Target, the tetratrico peptide repeat group 5 domain-containing protein from Hydrogenophaga sp., or possibly one domain of it: MKDELDVALTRLRQDGQEKSEHIFSSLIATYPDQRDHVLRKRSLVFAEMELFDEAVQDRQAIIDGGQQKVGDFYFAGEYALQAGDYIAARRYFDRVIEIASTGGDPYYLDSSSLLAALASYQLHEDKRCREYLNQIDDNTEVLWLKGFDRVTKQMMTEALDRDKSSS

Starting design, a 75-residue minibinder: MILRFTFRARDGTLADVSVRKLGEGRYFIVAIHEGETYTFPSIRHLHMWLAAALEPSPKQESEFARKFERYDRAN

Here is the predicted structure of the unmutated complex.
């Protein structure tokens, strides 16, 4: 299966989604227990190609199949943010926050809160942005995002303060 | 000079990363994980693979970023 997946991913990079989609469908039909793994790998290649909407769709397909892993929500949110869909991004990050707050896996909690703050800032919802920022450690950061590069709590706080002063 | 860094994946496995600066903004980047060798055209591509495939802790990502910044500036 690994070699077949590598060939499929190479075909996607070379020929695009439309010409490679049937290869992934056949792969999943042959190895149905590997469906989520295949979709996670394909979503990564879509993100490398800066096809962020397609990357989100693959993560959402995993979630629709019943998987509730925080990583799938987090990366769907990260890709949605890079696609400019700030409403969807925040919904995904809120799901990560909700899982952590109800006793679930807290792995991406601070990162999700920081990026939900960024999404709220882009939506001009300054109060909600500050609410997210107040929930995280001061040294929280997310790195190497397309279009944002480096996001920190300090940078977001400074942006909010500048906007308030300019008003 | 070669920057070396070992990431611990969320599943506990190790990924050994090597970065050699070839020029301004140009790097030779290799990762070895579970006996497989991966190369990347940029630090962003390395990060994307690390983050999505291995899920190392955000603290490790930050530590690597600071070591890379020092390495890049010094070379």
């Amino acid at each position: 299966m690994k070699d077949e997946l590598d060939v499929a991913l190479t075909r996607l990079r070379q020929d695009g989604q439309e010409k490679s989609e049937h290869i992934f469908s056949s792969l999943i039909a042959t190895y149905p227990d590997q469906r989520d793994h295949v979709l996670r790998k394909r979503s990564l290649v879509f993100a490398e190609m800066e096809l962020f909407d397609e990357a989100v769709q693959d993560r959402q397909a995993i979630i629709d199949g019943g998987q509730q892993k925080v990583g799938d929500f987090y990366f769907a949110g990260e890709y949605a943010l890079q696609a400019g869909d700030y409403i969807a991004a925040r919904r995904y990050f809120d799901r990560v926050i909700e899982i952590a707050s109800t006793g679930g896996d807290p792995y991406y909690l601070d990162s999700s809160s920081l990026l939900a703050a960024l999404a709220s800032y882009q939506l001009h919802e300054d109060k909600r942005c500050r609410e997210y920022l107040n929930q995280i450690d001061d040294n929280t950061e997310v790195l190497w995002l397309k279009g944002f590069d480096r996001v920190t709590k300090q940078m977001m706080t400074e942006a909010l303060d500048r906007d308030k002063s300019s008003s | 000079m070669i920057l070396r860094f070992t990431f611990r994946a969320r599943d506990g496995t190790l990924a050994d990363v090597s970065v050699r600066k070839l020029g301004e903004g140009r790097y030779f980047i290799v990762a070895i994980h579970e006996g497989e060798t991966y190369t990347f055209p940029s630090i962003r591509h390395l990060h994307m693979w690390l983050a999505a495939a291995l899920e190392p802790s955000p603290k490790q990502e930050s530590e690597f970023a600071r070591k890379f910044e020092r390495y890049d500036r010094a070379n």

The target's site spans helical residues, including Glu48, Phe75 and Glu78, a loop bearing Asp105, Tyr107 and Tyr108, and the stretch from Glu141 to Lys146. All structures and binding outcomes here come from computational prediction, not measurement. Each variant makes one edit to the incumbent, the best binder so far.

In what direction, if any, would editing glutamate 55 to leucine move binding?

Prediction: Sharply downward. In a binder loop, Glu55 rests against the target's Phe75 and Tyr108, hydrogen-bonds to Tyr108 and makes a backbone hydrogen bond with Tyr107. Leucine leaves no reliably modelled complex, perhaps because it cannot supply the side-chain hydrogen bond.

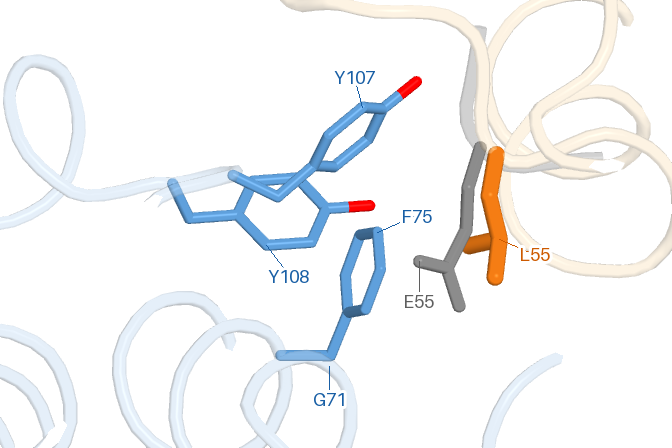
Glutamate 55 to leucine near the target's Phe75, Tyr107 and Tyr108, with the old side chain gray, the new one orange and target residues blue. These views use one predicted model apiece and draw its polar contacts as dashes; some don't hold up in repeat predictions, and the text doesn't count them.

Would one anticipate the serine 42 to threonine variant to bind less well than the incumbent?

Prediction: No; one would anticipate better binding. Neither side chain makes lasting contact with the target from this loop, so contacts do not explain the gain. The variant becomes the incumbent.

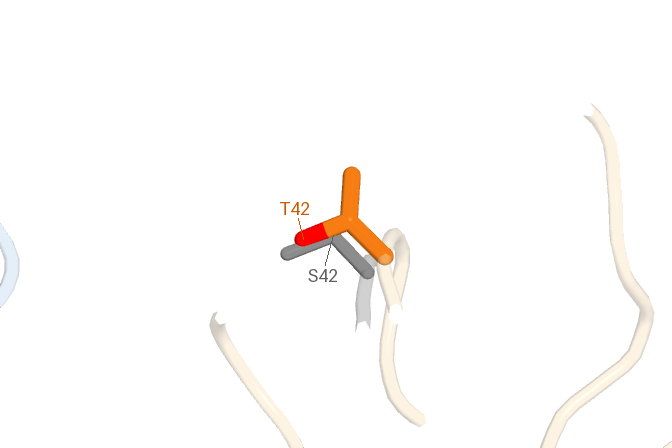
Serine 42 to threonine, with no target residue close enough to show.

Would you expect glutamate 61 to leucine to destabilise the complex?

Prediction: No, it is likely stabilised greatly. Both side chains, in the binder's second helix, only graze the target's Leu143. Elsewhere, the binder's Ala52 meets Phe75, its Glu69 forms a salt bridge with Arg150, and its Arg66 loses a like-charge encounter with that arginine. The benefit may therefore be indirect. This edit is also carried forward.

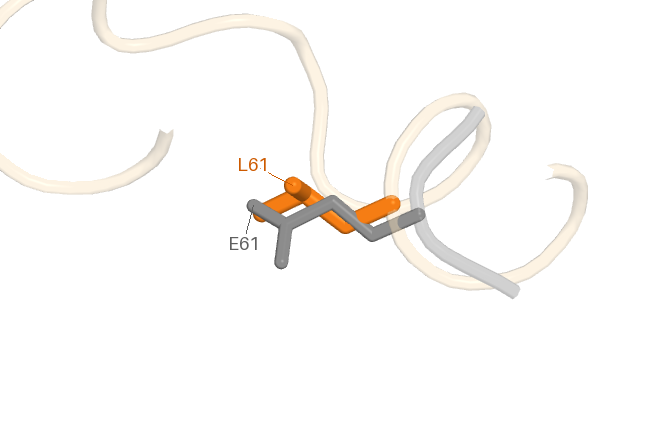
Glutamate 61 to leucine, with no target residue within drawing range.

Does arginine 44 to tyrosine make the binder stick better?

Prediction: No, binding stays roughly where it was. This first-helix position trades a salt bridge with the target's Glu50 for a hydrogen bond to Gln82. The binder's Phe68 gains contact with Trp144, but its His47 loses a hydrogen bond to Leu143 and its Arg66 again nears Arg150. These changes may cancel, and Arg44 stays.

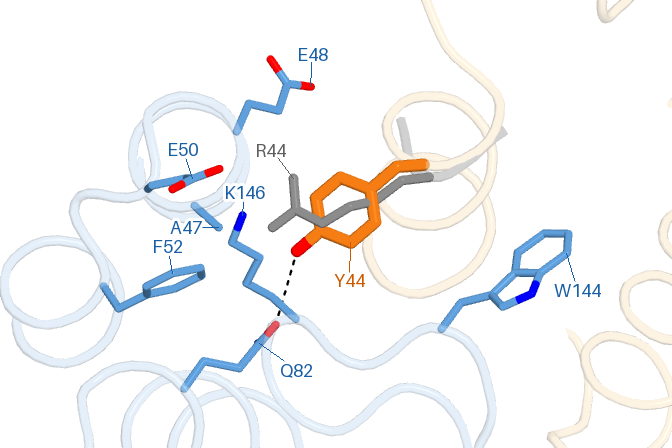
Arginine 44 to tyrosine, with target residues including Glu50, Gln82 and Trp144.

Which way, if any, would serine 57 to alanine move binding?

Prediction: No direction; it stays about put. This loop residue hydrogen-bonds to the target's Tyr107 through its backbone, which alanine does too. The hydroxyl appears dispensable, but the incumbent stands.

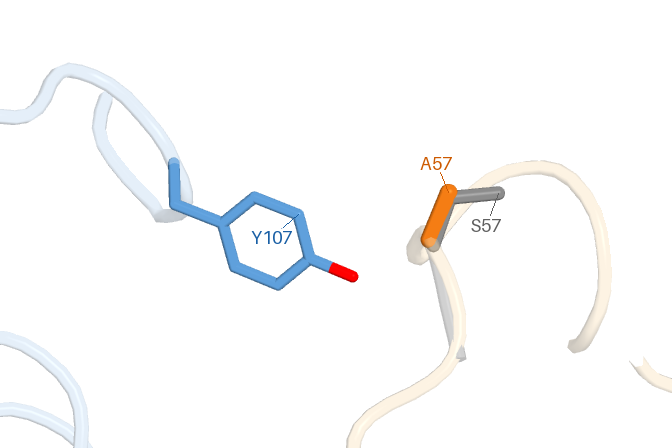
Serine 57 to alanine beside the target's Tyr107.

Would one anticipate weaker binding from the alanine 52 to valine variant?

Prediction: Yes, much weaker. Ala52, in the first helix, lies against the target's Phe75, and with valine the binder finds no dependable placement. A branched side chain may be too bulky there.

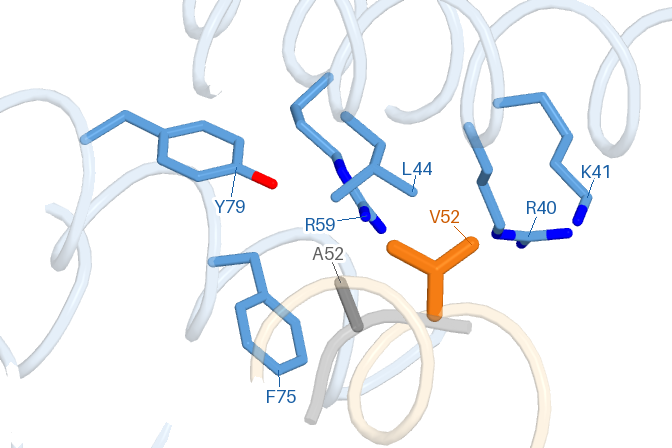
Alanine 52 to valine, with target residues including Leu44, Phe75 and Tyr79.

Would you expect isoleucine 43 to valine to destabilise the complex?

Prediction: No, stability likely stays about the same. Both side chains lean on the target's Trp144 from the first helix, so the smaller hydrophobic group seems sufficient. Ile43 remains.

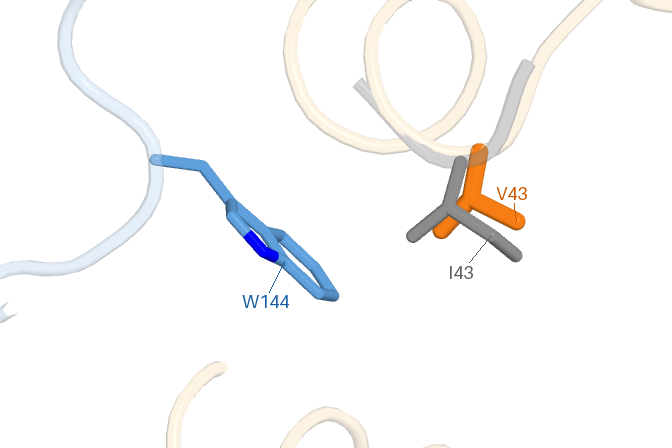
Isoleucine 43 to valine beside the target's Trp144.

Does glutamate 63 to arginine help the binder hold the target?

Prediction: No, binding is about unchanged. Neither residue engages the target steadily from the second helix, which may be why reversing the charge matters little. The binder's Arg66 moves near the target's Arg150 at no evident cost. Glu63 is kept.

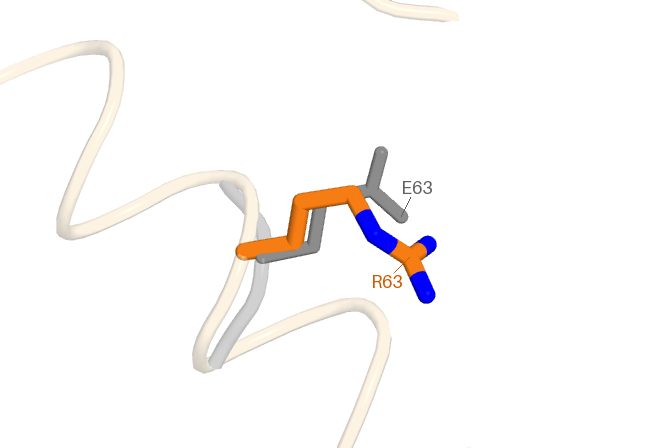
Glutamate 63 to arginine, with no target residue near enough to appear.

In what direction, if any, would arginine 10 to tyrosine shift binding?

Prediction: Neither way, appreciably. From its loop, Arg10 forms a salt bridge with the target's Asp105 and touches Tyr107. Tyrosine touches both and hydrogen-bonds to Asp105, apparently a fair exchange. The incumbent keeps arginine.

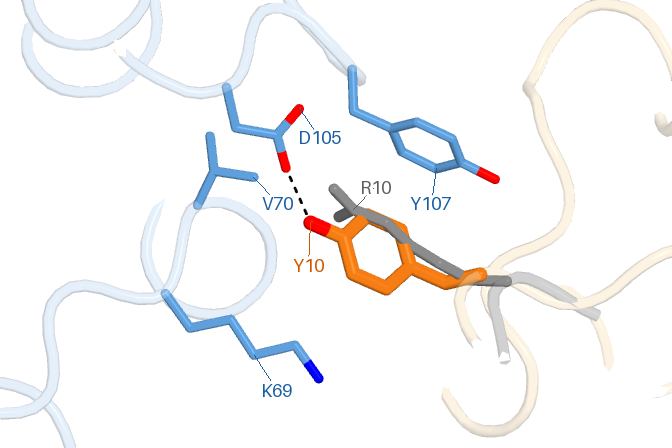
Arginine 10 to tyrosine, with target residues including Asp105 and Tyr107.

Would one anticipate the glutamate 55 to aspartate variant to bind less well?

Prediction: Yes, far weaker binding is anticipated. Aspartate keeps the charge but is one carbon shorter, and no trustworthy complex emerges. Taken with the leucine variant, this suggests that fitting against the target's Phe75 and bonding to Tyr108 takes both glutamate's reach and its polar tip.

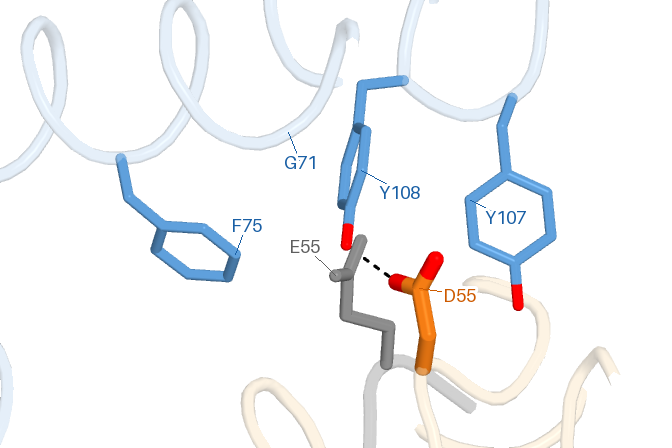
Glutamate 55 to aspartate near the target's Phe75, Tyr107 and Tyr108.

Would you expect glutamate 36 to aspartate to destabilise the complex?

Prediction: No, stability is likely much the same. On a binder strand, Glu36 only brushes the target's Lys2, whereas aspartate forms a salt bridge with it. Such a peripheral pair may add little in water, and the edit is not kept.

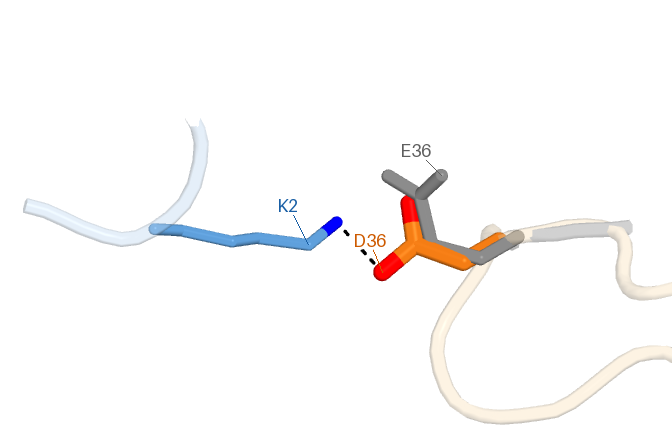
Glutamate 36 to aspartate beside the target's Lys2.

Does alanine 52 to leucine make the binder stick better?

Prediction: No, it makes binding far worse. Where alanine sits against the target's Phe75, leucine yields no credible bound arrangement. Leucine suits helices better than valine does, so size is the likelier problem they share.

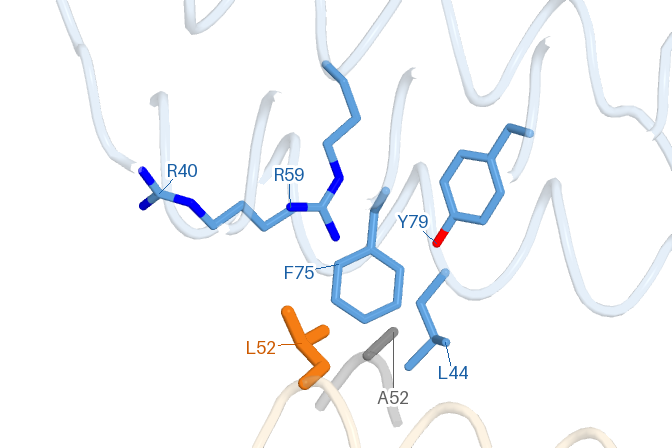
Alanine 52 to leucine, with target residues including Leu44, Phe75 and Tyr79.

Where, if anywhere, would serine 57 to histidine move binding?

Prediction: It stays roughly put. Histidine keeps the backbone hydrogen bond and adds contact with the target's Tyr107. The binder's Ala52 also reaches Leu44, and its Lys59 pairs with Asp137. As with alanine, the shared backbone bond seems to matter more than the side chain. Ser57 stays.

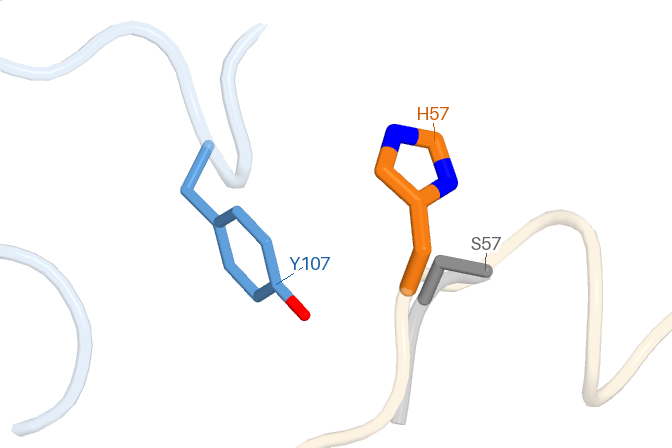
Serine 57 to histidine beside the target's Tyr107.

Would one anticipate the tryptophan 49 to arginine variant to bind less well?

Prediction: No, comparable binding is anticipated. Trp49, in the first helix, scarcely reaches the target's Leu44. Arginine forms a salt bridge with the target's Glu48 but approaches its Arg13, so attraction and repulsion may offset each other. New contacts from the binder's Ala52 to Leu44 and Phe68 to Trp144 bring no net gain, and Trp49 remains.

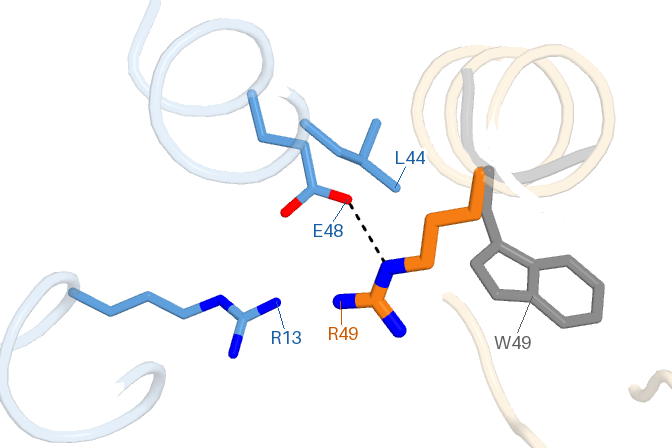
Tryptophan 49 to arginine near the target's Arg13, Leu44 and Glu48.

Would you expect histidine 47 to arginine to destabilise the complex?

Prediction: No, it is likely stabilised. From the first helix, His47 hydrogen-bonds to the backbone of the target's Leu143 and lies against Trp144. Arginine preserves both interactions and adds a salt bridge to Glu78, a plausible source of the gain. The binder's Arg44 and Phe68 also meet Trp144, while its Glu69 loses the bridge to Arg150. This variant becomes the incumbent.

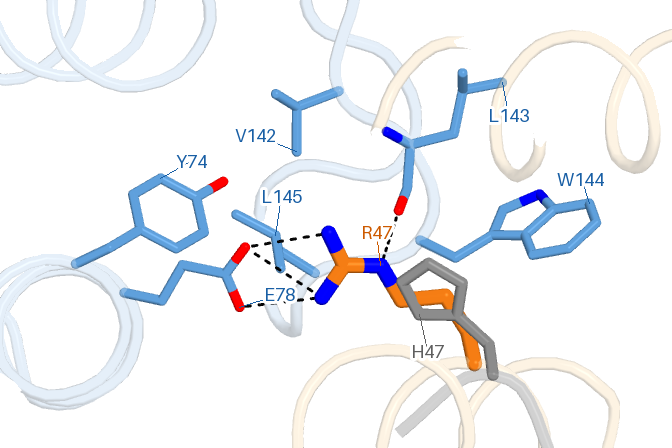
Histidine 47 to arginine, with target residues including Glu78, Leu143 and Trp144.

The best design carries serine 42 to threonine, glutamate 61 to leucine and histidine 47 to arginine. It has a confidently modelled interface and is predicted to bind far better than the start.

Final sequence: MILRFTFRARDGTLADVSVRKLGEGRYFIVAIHEGETYTFPTIRHLRMWLAAALEPSPKQLSEFARKFERYDRAN

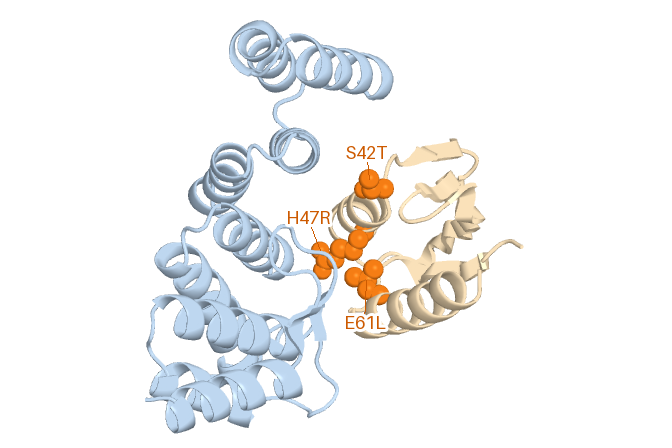
The final complex, with the target pale blue, the binder pale orange and side chains that differ from the start as orange spheres.

The predictions favor a binder with glutamate at 55, reaching the target's Phe75 and Tyr108, and a small alanine at 52 against Phe75. They favor a long, positive arginine at 47, linking the target's Glu78, Leu143 and Trp144. That tryptophan is also surrounded by the binder's Ile43, Arg44, Phe64, Ala65 and Phe68. Threonine at 42 and leucine at 61 are preferred despite little or no direct contact.

There is latitude at binder positions 10, 36, 43, 44, 49, 57 and 63, where even a new salt bridge need not improve predicted binding. The edits to avoid are those that enlarge residue 52, or that shorten Glu55 or remove its polar tip.